Design review: a 75-residue minibinder for a bacterial Mor transcription activator domain protein

The target is a Mor transcription activator domain-containing protein from bacteria, and the stretch used here may be only one domain of it. Every structure and every outcome below was computed by a model that predicts how the two chains meet; nothing was measured in a laboratory.

Target sequence: MISEDLERTIRTALSSAGIAQAEHVAASIMRAIRAEFEGESIYIDRQCSARVAERNRIIARAIADNASIDRLASRFGVTARLIRMIRAQYRQGRITP

The site is mostly helical. Its middle is greasy, lined by the target's L6, I10, A13, L14, I29, I33 and F37, with L82 and M85 on another stretch. Charge sits around that: acidic E36, E40 and D45, and basic R51, R55, R81 and R94. The loop from E40 to D45 also exposes backbone that can take part in hydrogen bonds.

The starting binder was a three-helix protein. Helix 1 faced the target's T79, R81, L82 and M85. Helix 2 ran through the center of the site, and helix 3 lay along the target helix holding I29, I33 and E36. This design was the first reference, and each mutation was judged against the reference of its time.

Starting binder: MNELEKYTDEEKNALIDEAFEVLEKILEKNPEYKKNIEKLQDFLQNFIFKYMDMPKGVRAFKKILEIFKEILKSQ

Computed backbone of the complex, before any changes:
Amino acid sequence: MISEDLERTIRTALSSAGIAQAEHVAASIMRAIRAEFEGESIYIDRQCSARVAERNRIIARAIADNASIDRLASRFGVTARLIRMIRAQYRQGRITP
Amino acid sequence: MNELEKYTDEEKNALIDEAFEVLEKILEKNPEYKKNIEKLQDFLQNFIFKYMDMPKGVRAFKKILEIFKEILKSQ
Repeated sequence: MISEDLERTIRTALSSAGIAQAEHVAASIMRAIRAEFEGESIYIDRQCSARVAERNRIIARAIADNASIDRLASRFGVTARLIRMIRAQYRQGRITP
Repeated sequence: MNELEKYTDEEKNALIDEAFEVLEKILEKNPEYKKNIEKLQDFLQNFIFKYMDMPKGVRAFKKILEIFKEILKSQ
């Protein structure tokens, strides 16, 4: 069973600001998830979101201290592209270390 | 049985990188979608953090990636 929190998260991400056919896209994403999990409970809880946000704040602080993107990718077990995305969010003021 | 469903870290990382690349391209073509793309990036980070260790999570992620590619193609 897919949790209502996951479905709400996806719908909010898609419907809040004008992606054309957002409801259709949200339904397609939910259908794809349901097909693979076959009724299992799936949710993204606040603890998961908090841990990801904390990781990203730590990465942003290291970027502010001029740490190398490749070393951060290796240290946190993520890709350099994800580190660059976090850097962009930090430069835009979306992440405060 | 489905022994080929195991995924290496390299395969997972390639899928992850492609998904964020596609979202960035959608944003480049549609700057008005900035808030939507940011929320999708947050969703993907959380999904990856929680479910990409499971083969079914990777399979679901691959389907989500194809949906994002279709959105980009329609732009």

The first round made D17E. D17, on the binder's helix 1, hydrogen-bonded to the target's T79 and packed against T79 and R81. The mutation kept the negative charge and lengthened the side chain. Once D17E was made, the binder was predicted to grip the target more loosely than the reference did, so D17 stayed. E17 kept the T79 contacts and added a salt bridge and a backbone hydrogen bond to R81. Those gains did not explain the result; small losses elsewhere, at the binder's N36 and K39, may have outweighed them.

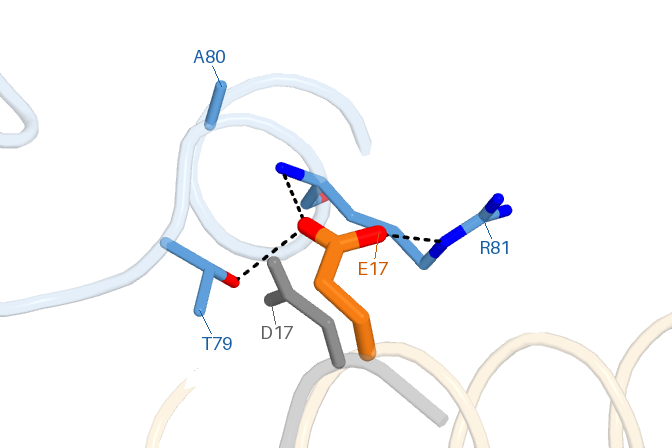
Close-up of D17E beside the target's T79, A80 and R81, with the old side chain in gray, the new one in orange and the target's residues in blue. The close-ups each come from a single predicted structure, whose polar contacts are dashed; the discussion ignores those that don't recur across predictions.

The next round made K56M, at the start of helix 3. K56 packed on the target's E36 and F37 and formed a salt bridge with E40. Methionine is similar in length but carries no charge. The K56M form of the binder was predicted to grip the target less tightly, and the reference was unchanged. M56 still packed on E36 and F37, but the salt bridge was gone, and losing a positive charge beside E40 was the likely cost.

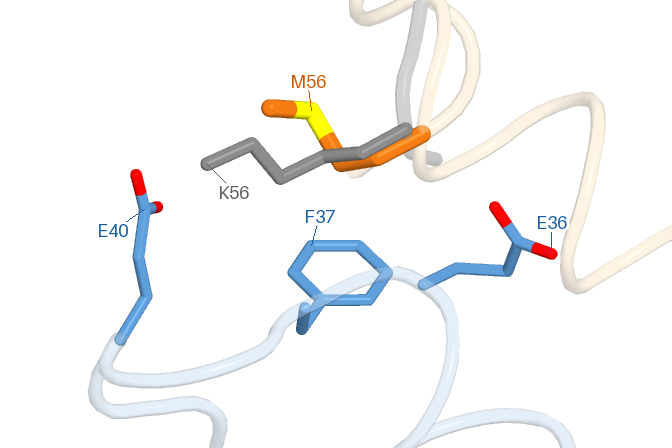
Close-up of K56M beside the target's E36, F37 and E40.

Q45R followed, in the middle of helix 2. Q45 packed on the target's V52, L82 and M85 and hydrogen-bonded to R55 and N56. Arginine is larger and positively charged. Introducing Q45R into the binder was predicted to lower its affinity for the target by a wide margin, so Q45 was kept. The model could not settle on a placement for this variant, which left no new contacts to read. A second positive charge near the target's R55 is a plausible reason.

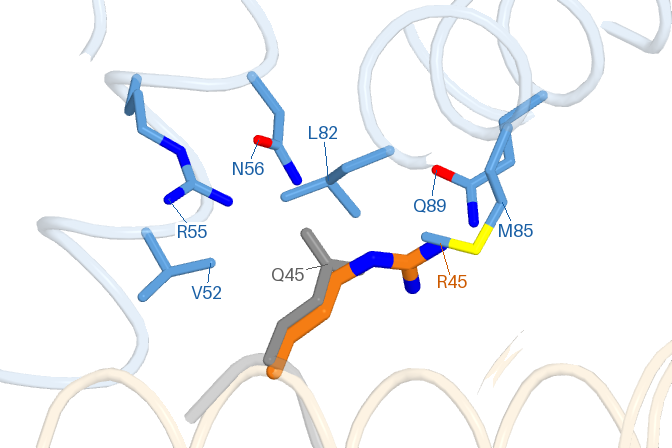
Q45R laid onto the earlier design's pose, beside the target's V52, R55, N56, L82, M85 and Q89.

Further along helix 2, F49N replaced an aromatic side chain that packed on the target's R51 and V52 with a small polar one. Predicted affinity after F49N stood far below that of the reference, which did not change. Again the model gave no placement it could trust, so the new contacts are unknown. Asparagine probably offered too little greasy surface to replace the ring.

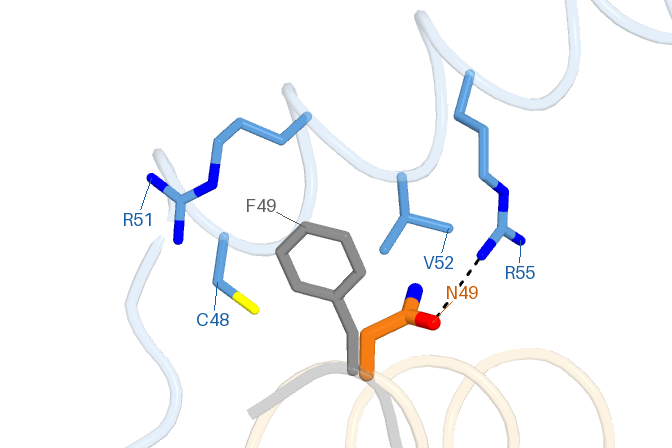
Close-up of F49N beside the target's C48, R51, V52 and R55.

K56 was then tried again, this time as K56Y. The lysine still packed on the target's E36 and F37 and paired with E40; tyrosine brought an aromatic ring and no charge. One would expect the K56Y variant, on the model's prediction, to bind the target much more weakly than the reference, so lysine stayed. No reliable pose came out. As with K56M, the missing positive charge near E40 fits the result, though it does not say why tyrosine fared so much worse.

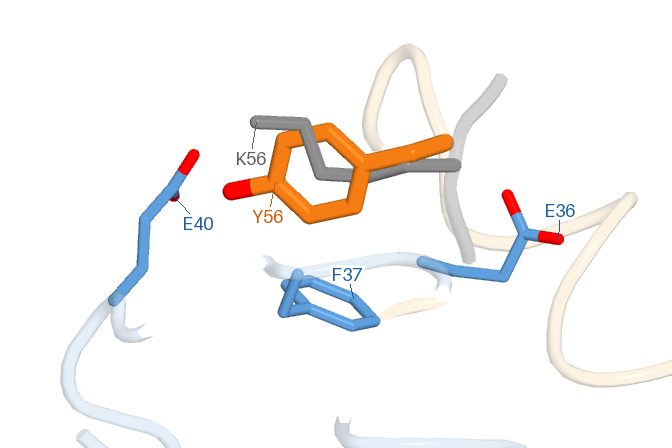
K56Y laid onto the earlier design's pose, beside the target's E36, F37 and E40.

Y33W changed a residue in the loop between helices 1 and 2. The side chain of Y33 hydrogen-bonded to the backbone of the target's G18 and A20 and packed on G18 and I19. Tryptophan is larger but still aromatic and able to hydrogen-bond. Carrying Y33W, the binder was predicted to attach to the target with about equal firmness, and the reference was kept. W33 held on to G18 and I19 but lost the bond to A20, while the binder's N36 gained one to S16. The shared aromatic character may be why so little changed.

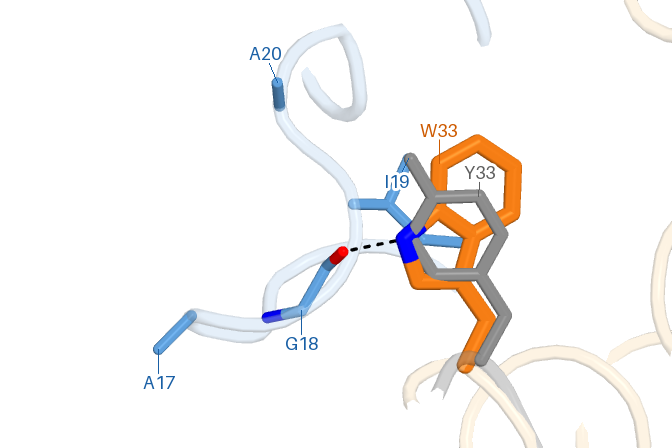
Close-up of Y33W beside the target's A17, G18, I19 and A20.

K50Q came next, on helix 2. K50 hydrogen-bonded to the backbone of the target's Y43, packed on Y43 and C48, and formed a salt bridge with D45. Glutamine gave up the charge but kept a polar end. Once K50Q was made, the binder was predicted to grip the target far more tightly than the reference did, and K50Q was carried forward into a new reference. Q50 hydrogen-bonded to the backbone of both Y43 and D45 and packed on I44, D45 and C48. Elsewhere, the binder's Q41 gained a hydrogen bond to the target's Q89, and N36 exchanged its side-chain bonds to A13 and L14 for a backbone bond to A17. A neutral amide seemed to suit this exposed loop backbone better than a charge did, even at the price of the salt bridge.

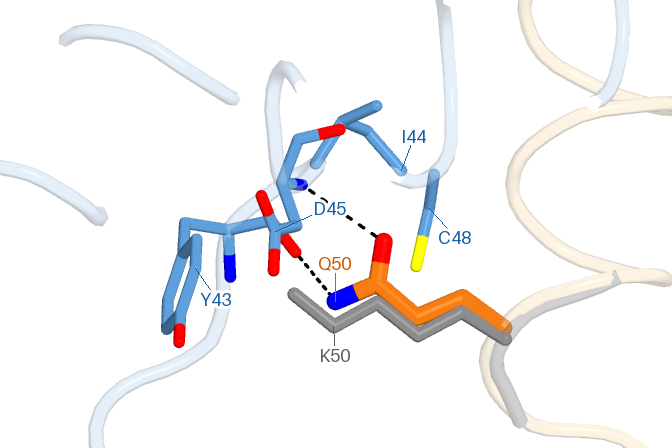
Close-up of K50Q beside the target's Y43, I44, D45 and C48.

Q45H returned to the middle of helix 2, where Q45 still packed on the target's V52, L82 and M85 and bonded to R55 and N56. The Q45H form of the binder was predicted to grip the target much less tightly, so the reference held. H45 touched only L82. Losing both hydrogen bonds and most of the packing probably accounts for much of the drop, although the binder's D17 also lost its bond to T79.

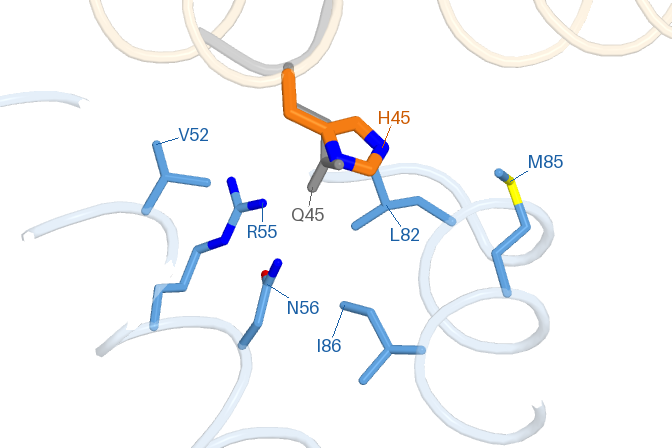
Close-up of Q45H beside the target's V52, R55, N56, L82, M85 and I86.

Q41M, one turn earlier on helix 2, replaced a side chain that packed on the target's M85 and hydrogen-bonded to Q89. Methionine is about as long but cannot form that bond. Introducing Q41M into the binder was predicted to lower its affinity for the target sharply, and Q41 stayed. M41 kept M85 but lost Q89, so the missing polar partner is the likely reason. N36 also lost its backbone bond to the target's A17.

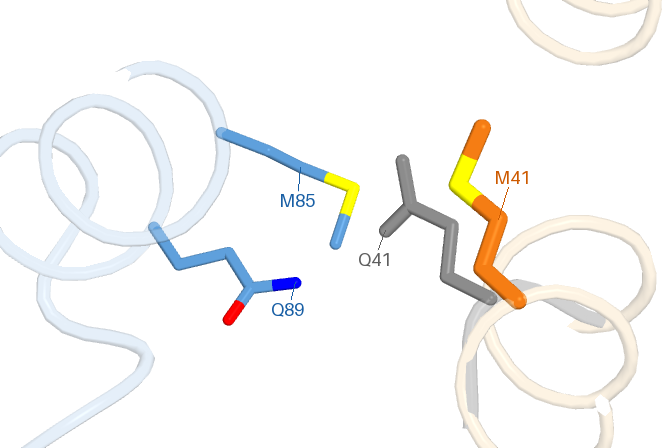
Close-up of Q41M beside the target's M85 and Q89.

K39G, near the start of helix 2, removed a lysine that packed on the target's A13. Glycine has no side chain to speak of and often loosens a helix. Predicted affinity after K39G stood above that of the reference, so the mutation was kept, and the reference now carried K50Q/K39G. G39 made only slight contact with A13, and no new contact appeared to explain the gain. Relief from a bulky, charged side chain against a small alanine is one possibility.

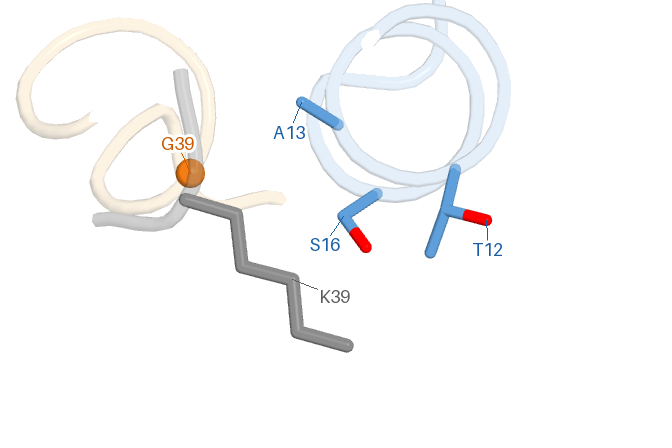
Close-up of K39G beside the target's T12, A13 and S16.

F43I tested the greasy center. F43, on helix 2, packed on the target's L6 and I10; isoleucine is also greasy but smaller and has no ring. One would expect the F43I variant, on the model's prediction, to bind the target far more weakly than the reference, which was retained. I43 packed on T9 and I10 and lost L6. The smaller side chain probably filled the pocket less well, and contacts from the binder's K35 and N36 to the target's S16, A17 and G18 were lost too.

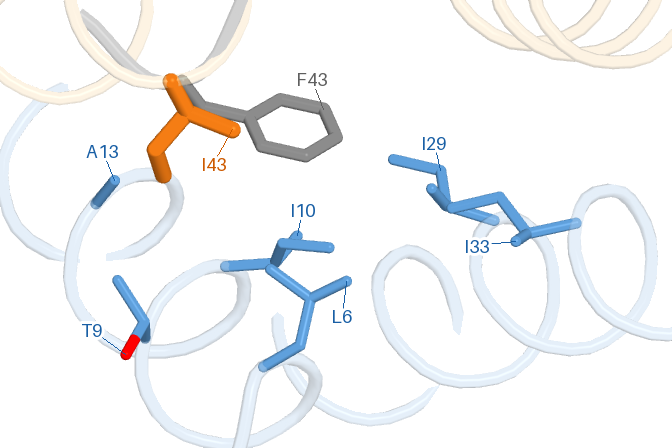
Close-up of F43I beside the target's L6, T9, I10, A13, I29 and I33.

G39F put a large aromatic side chain where the reference had glycine, which made only slight contact with the target's A13. Carrying G39F, the binder was predicted to attach to the target much less firmly, so glycine stayed. F39 did pack on I10 and A13, and Q41 gained a hydrogen bond to the target's R94. However, N36 lost its backbone bonds to S16 and A17, which suggests that the bulk disturbed the nearby loop.

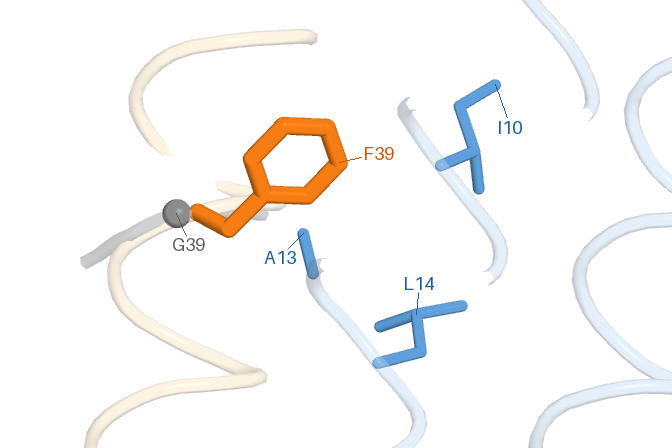
Close-up of G39F beside the target's I10, A13 and L14.

E24Q, on helix 1, kept the size of the side chain and removed its charge. E24 formed a salt bridge with the target's R81. Once E24Q was made, the binder was predicted to grip the target more loosely than the reference did, and E24 was kept. Q24 had no lasting contact with the target, so the lost charge pairing is the likely cause.

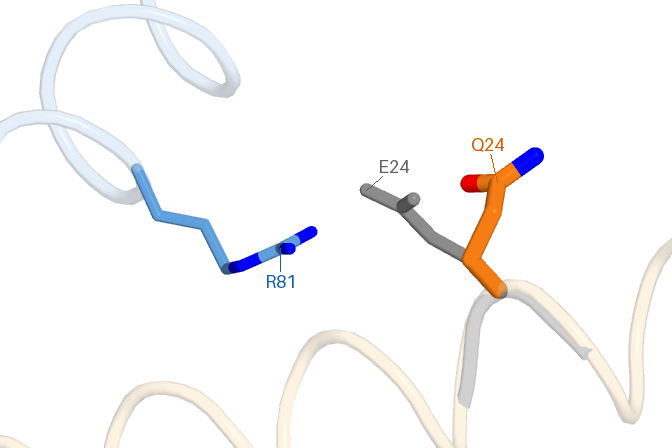
Close-up of E24Q beside the target's R81.

M54T changed the loop between helices 2 and 3, where M54 packed on the target's F37. Threonine is shorter and more polar. The M54T form of the binder was predicted to grip the target about as tightly, and the reference was unchanged. T54 made no lasting contact, so the methionine's contact with F37 was probably worth little.

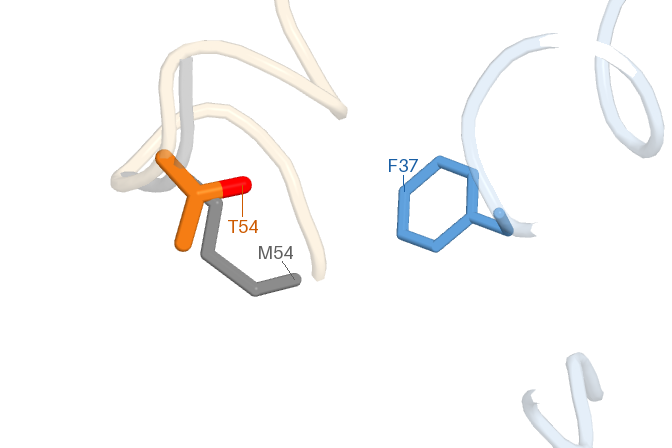
Close-up of M54T beside the target's F37.

I64L, on helix 3, swapped one greasy side chain for another of the same size but different branching. I64 packed on the target's I29 and I33. Introducing I64L into the binder was predicted to lower its affinity for the target, so isoleucine stayed. L64 touched the same two residues, and the contacts do not explain the drop; a poorer match of shape is possible.

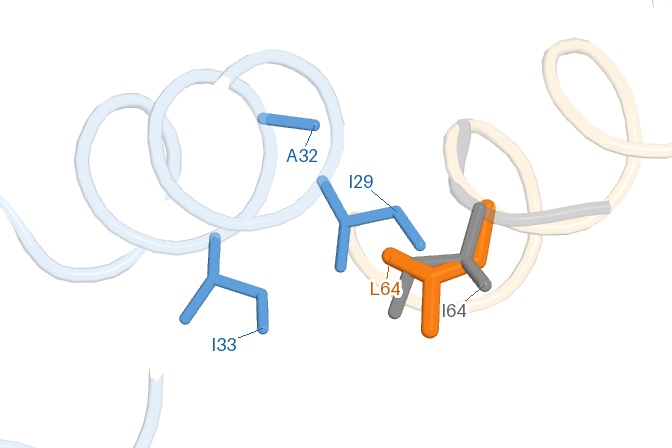
Close-up of I64L beside the target's I29, A32 and I33.

L40E placed a negative charge on helix 2 where L40 had packed on the target's A13 and L14. Predicted affinity after L40E stood far below that of the reference, which kept its leucine. E40 still packed on both residues and added a hydrogen bond to the backbone of L14. Burying a charge against greasy neighbors probably cost more than that bond returned.

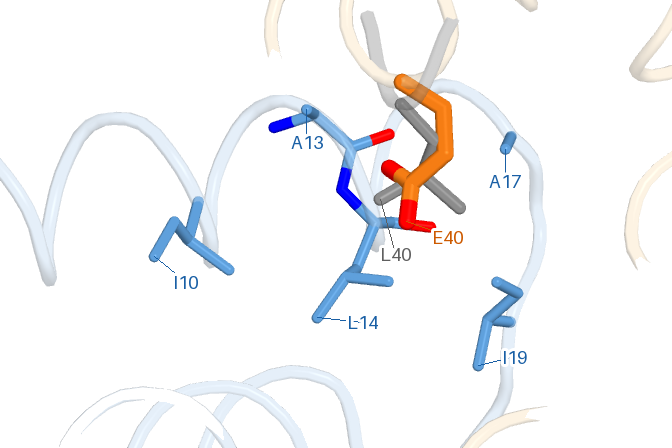
Close-up of L40E beside the target's I10, A13, L14, A17 and I19.

N46R, also on helix 2, replaced a side chain that packed on the target's I44 and S49 with a longer, positively charged one. One would expect the N46R variant, on the model's prediction, to bind the target more weakly than the reference, so N46 remained. R46 kept both contacts and added a hydrogen bond to S49. Only the contact between the binder's K35 and the target's G18 was lost, which is thin evidence for a cause.

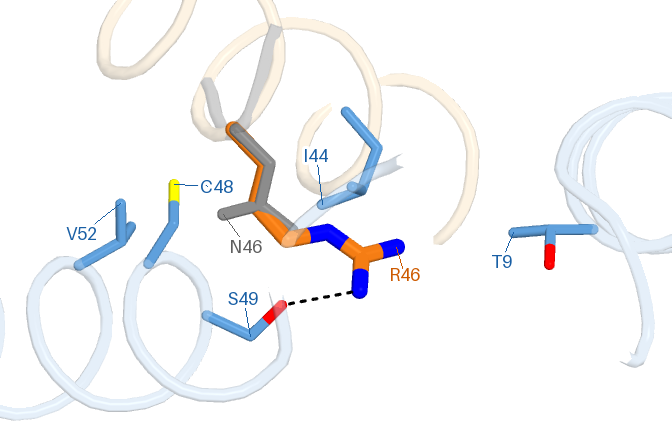
Close-up of N46R beside the target's T9, I44, C48, S49 and V52.

F43W went the other way in size from F43I, again replacing the ring that packed on the target's L6 and I10. Carrying F43W, the binder was predicted to attach to the target less firmly, and phenylalanine was kept. W43 touched more of the target, packing on L6, T9, I10 and I33 and hydrogen-bonding to T9. More contact did not mean a better prediction, and the larger ring may simply have been too big for the space.

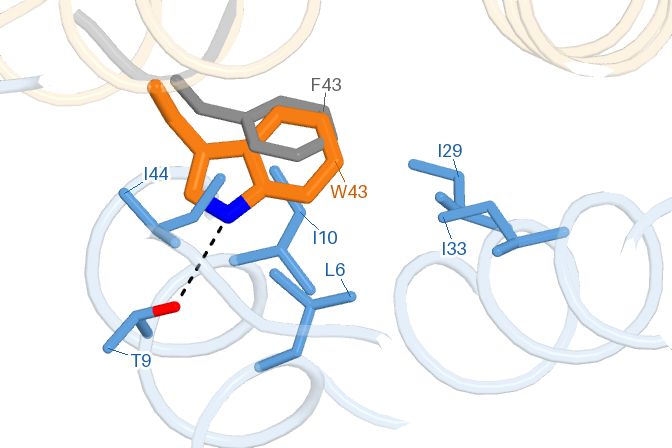
Close-up of F43W beside the target's L6, T9, I10, I29, I33 and I44.

I26A trimmed a helix 1 residue that had no lasting contact with the target. Once I26A was made, the binder was predicted to grip the target more loosely than the reference did, so isoleucine stayed. A26 made no lasting contact either, so the interface does not explain the loss. I26 may help hold the binder's own helices together.

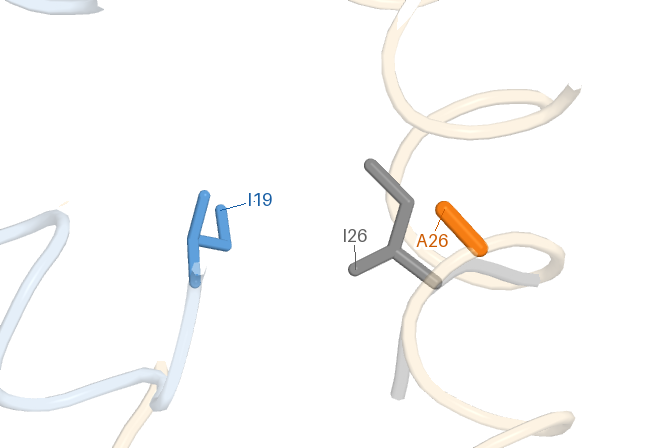
Close-up of I26A beside the target's I19.

The best design overall was therefore the starting binder with K39G/K50Q. It was predicted to bind far more tightly than the start, and the model was confident of its interface.

Best binder: MNELEKYTDEEKNALIDEAFEVLEKILEKNPEYKKNIEGLQDFLQNFIFQYMDMPKGVRAFKKILEIFKEILKSQ

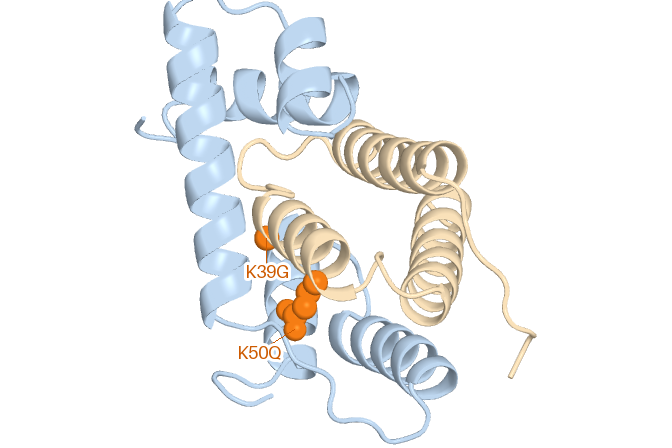
The whole complex of the best design, with the target in pale blue, the binder in pale orange and the side chains that differ from the start, at positions 39 and 50, as orange spheres.

Taken together, the predictions favor a binder whose helix 2 does most of the work. At position 43 they favor phenylalanine against the target's L6 and I10, since both a smaller and a larger side chain fared worse. Position 40 should stay greasy against A13 and L14, and position 49 should stay aromatic near R51 and V52; only one replacement was tried at each. Neutral glutamine suits position 45, where it reaches R55 and N56, position 41, where it reaches Q89, and position 50, where it meets the backbone of Y43 and D45. Position 39 favors almost no side chain, for reasons the contacts leave open.

Around that center, charge should match charge: a positive side chain at position 56 for the target's E40, and a negative one at position 24 for R81. Aspartate was favored over glutamate at position 17, and isoleucine over leucine at position 64, though neither preference is explained. Positions 33 and 54 looked tolerant of the single swap tried at each. The predictions advise against charge in the greasy center, bulk at position 39, and arginine at positions 45 and 46. They also warn against counting contacts alone, since several variants gained contacts and were still predicted to bind more weakly. A residue that never touches the target, such as I26, can matter too.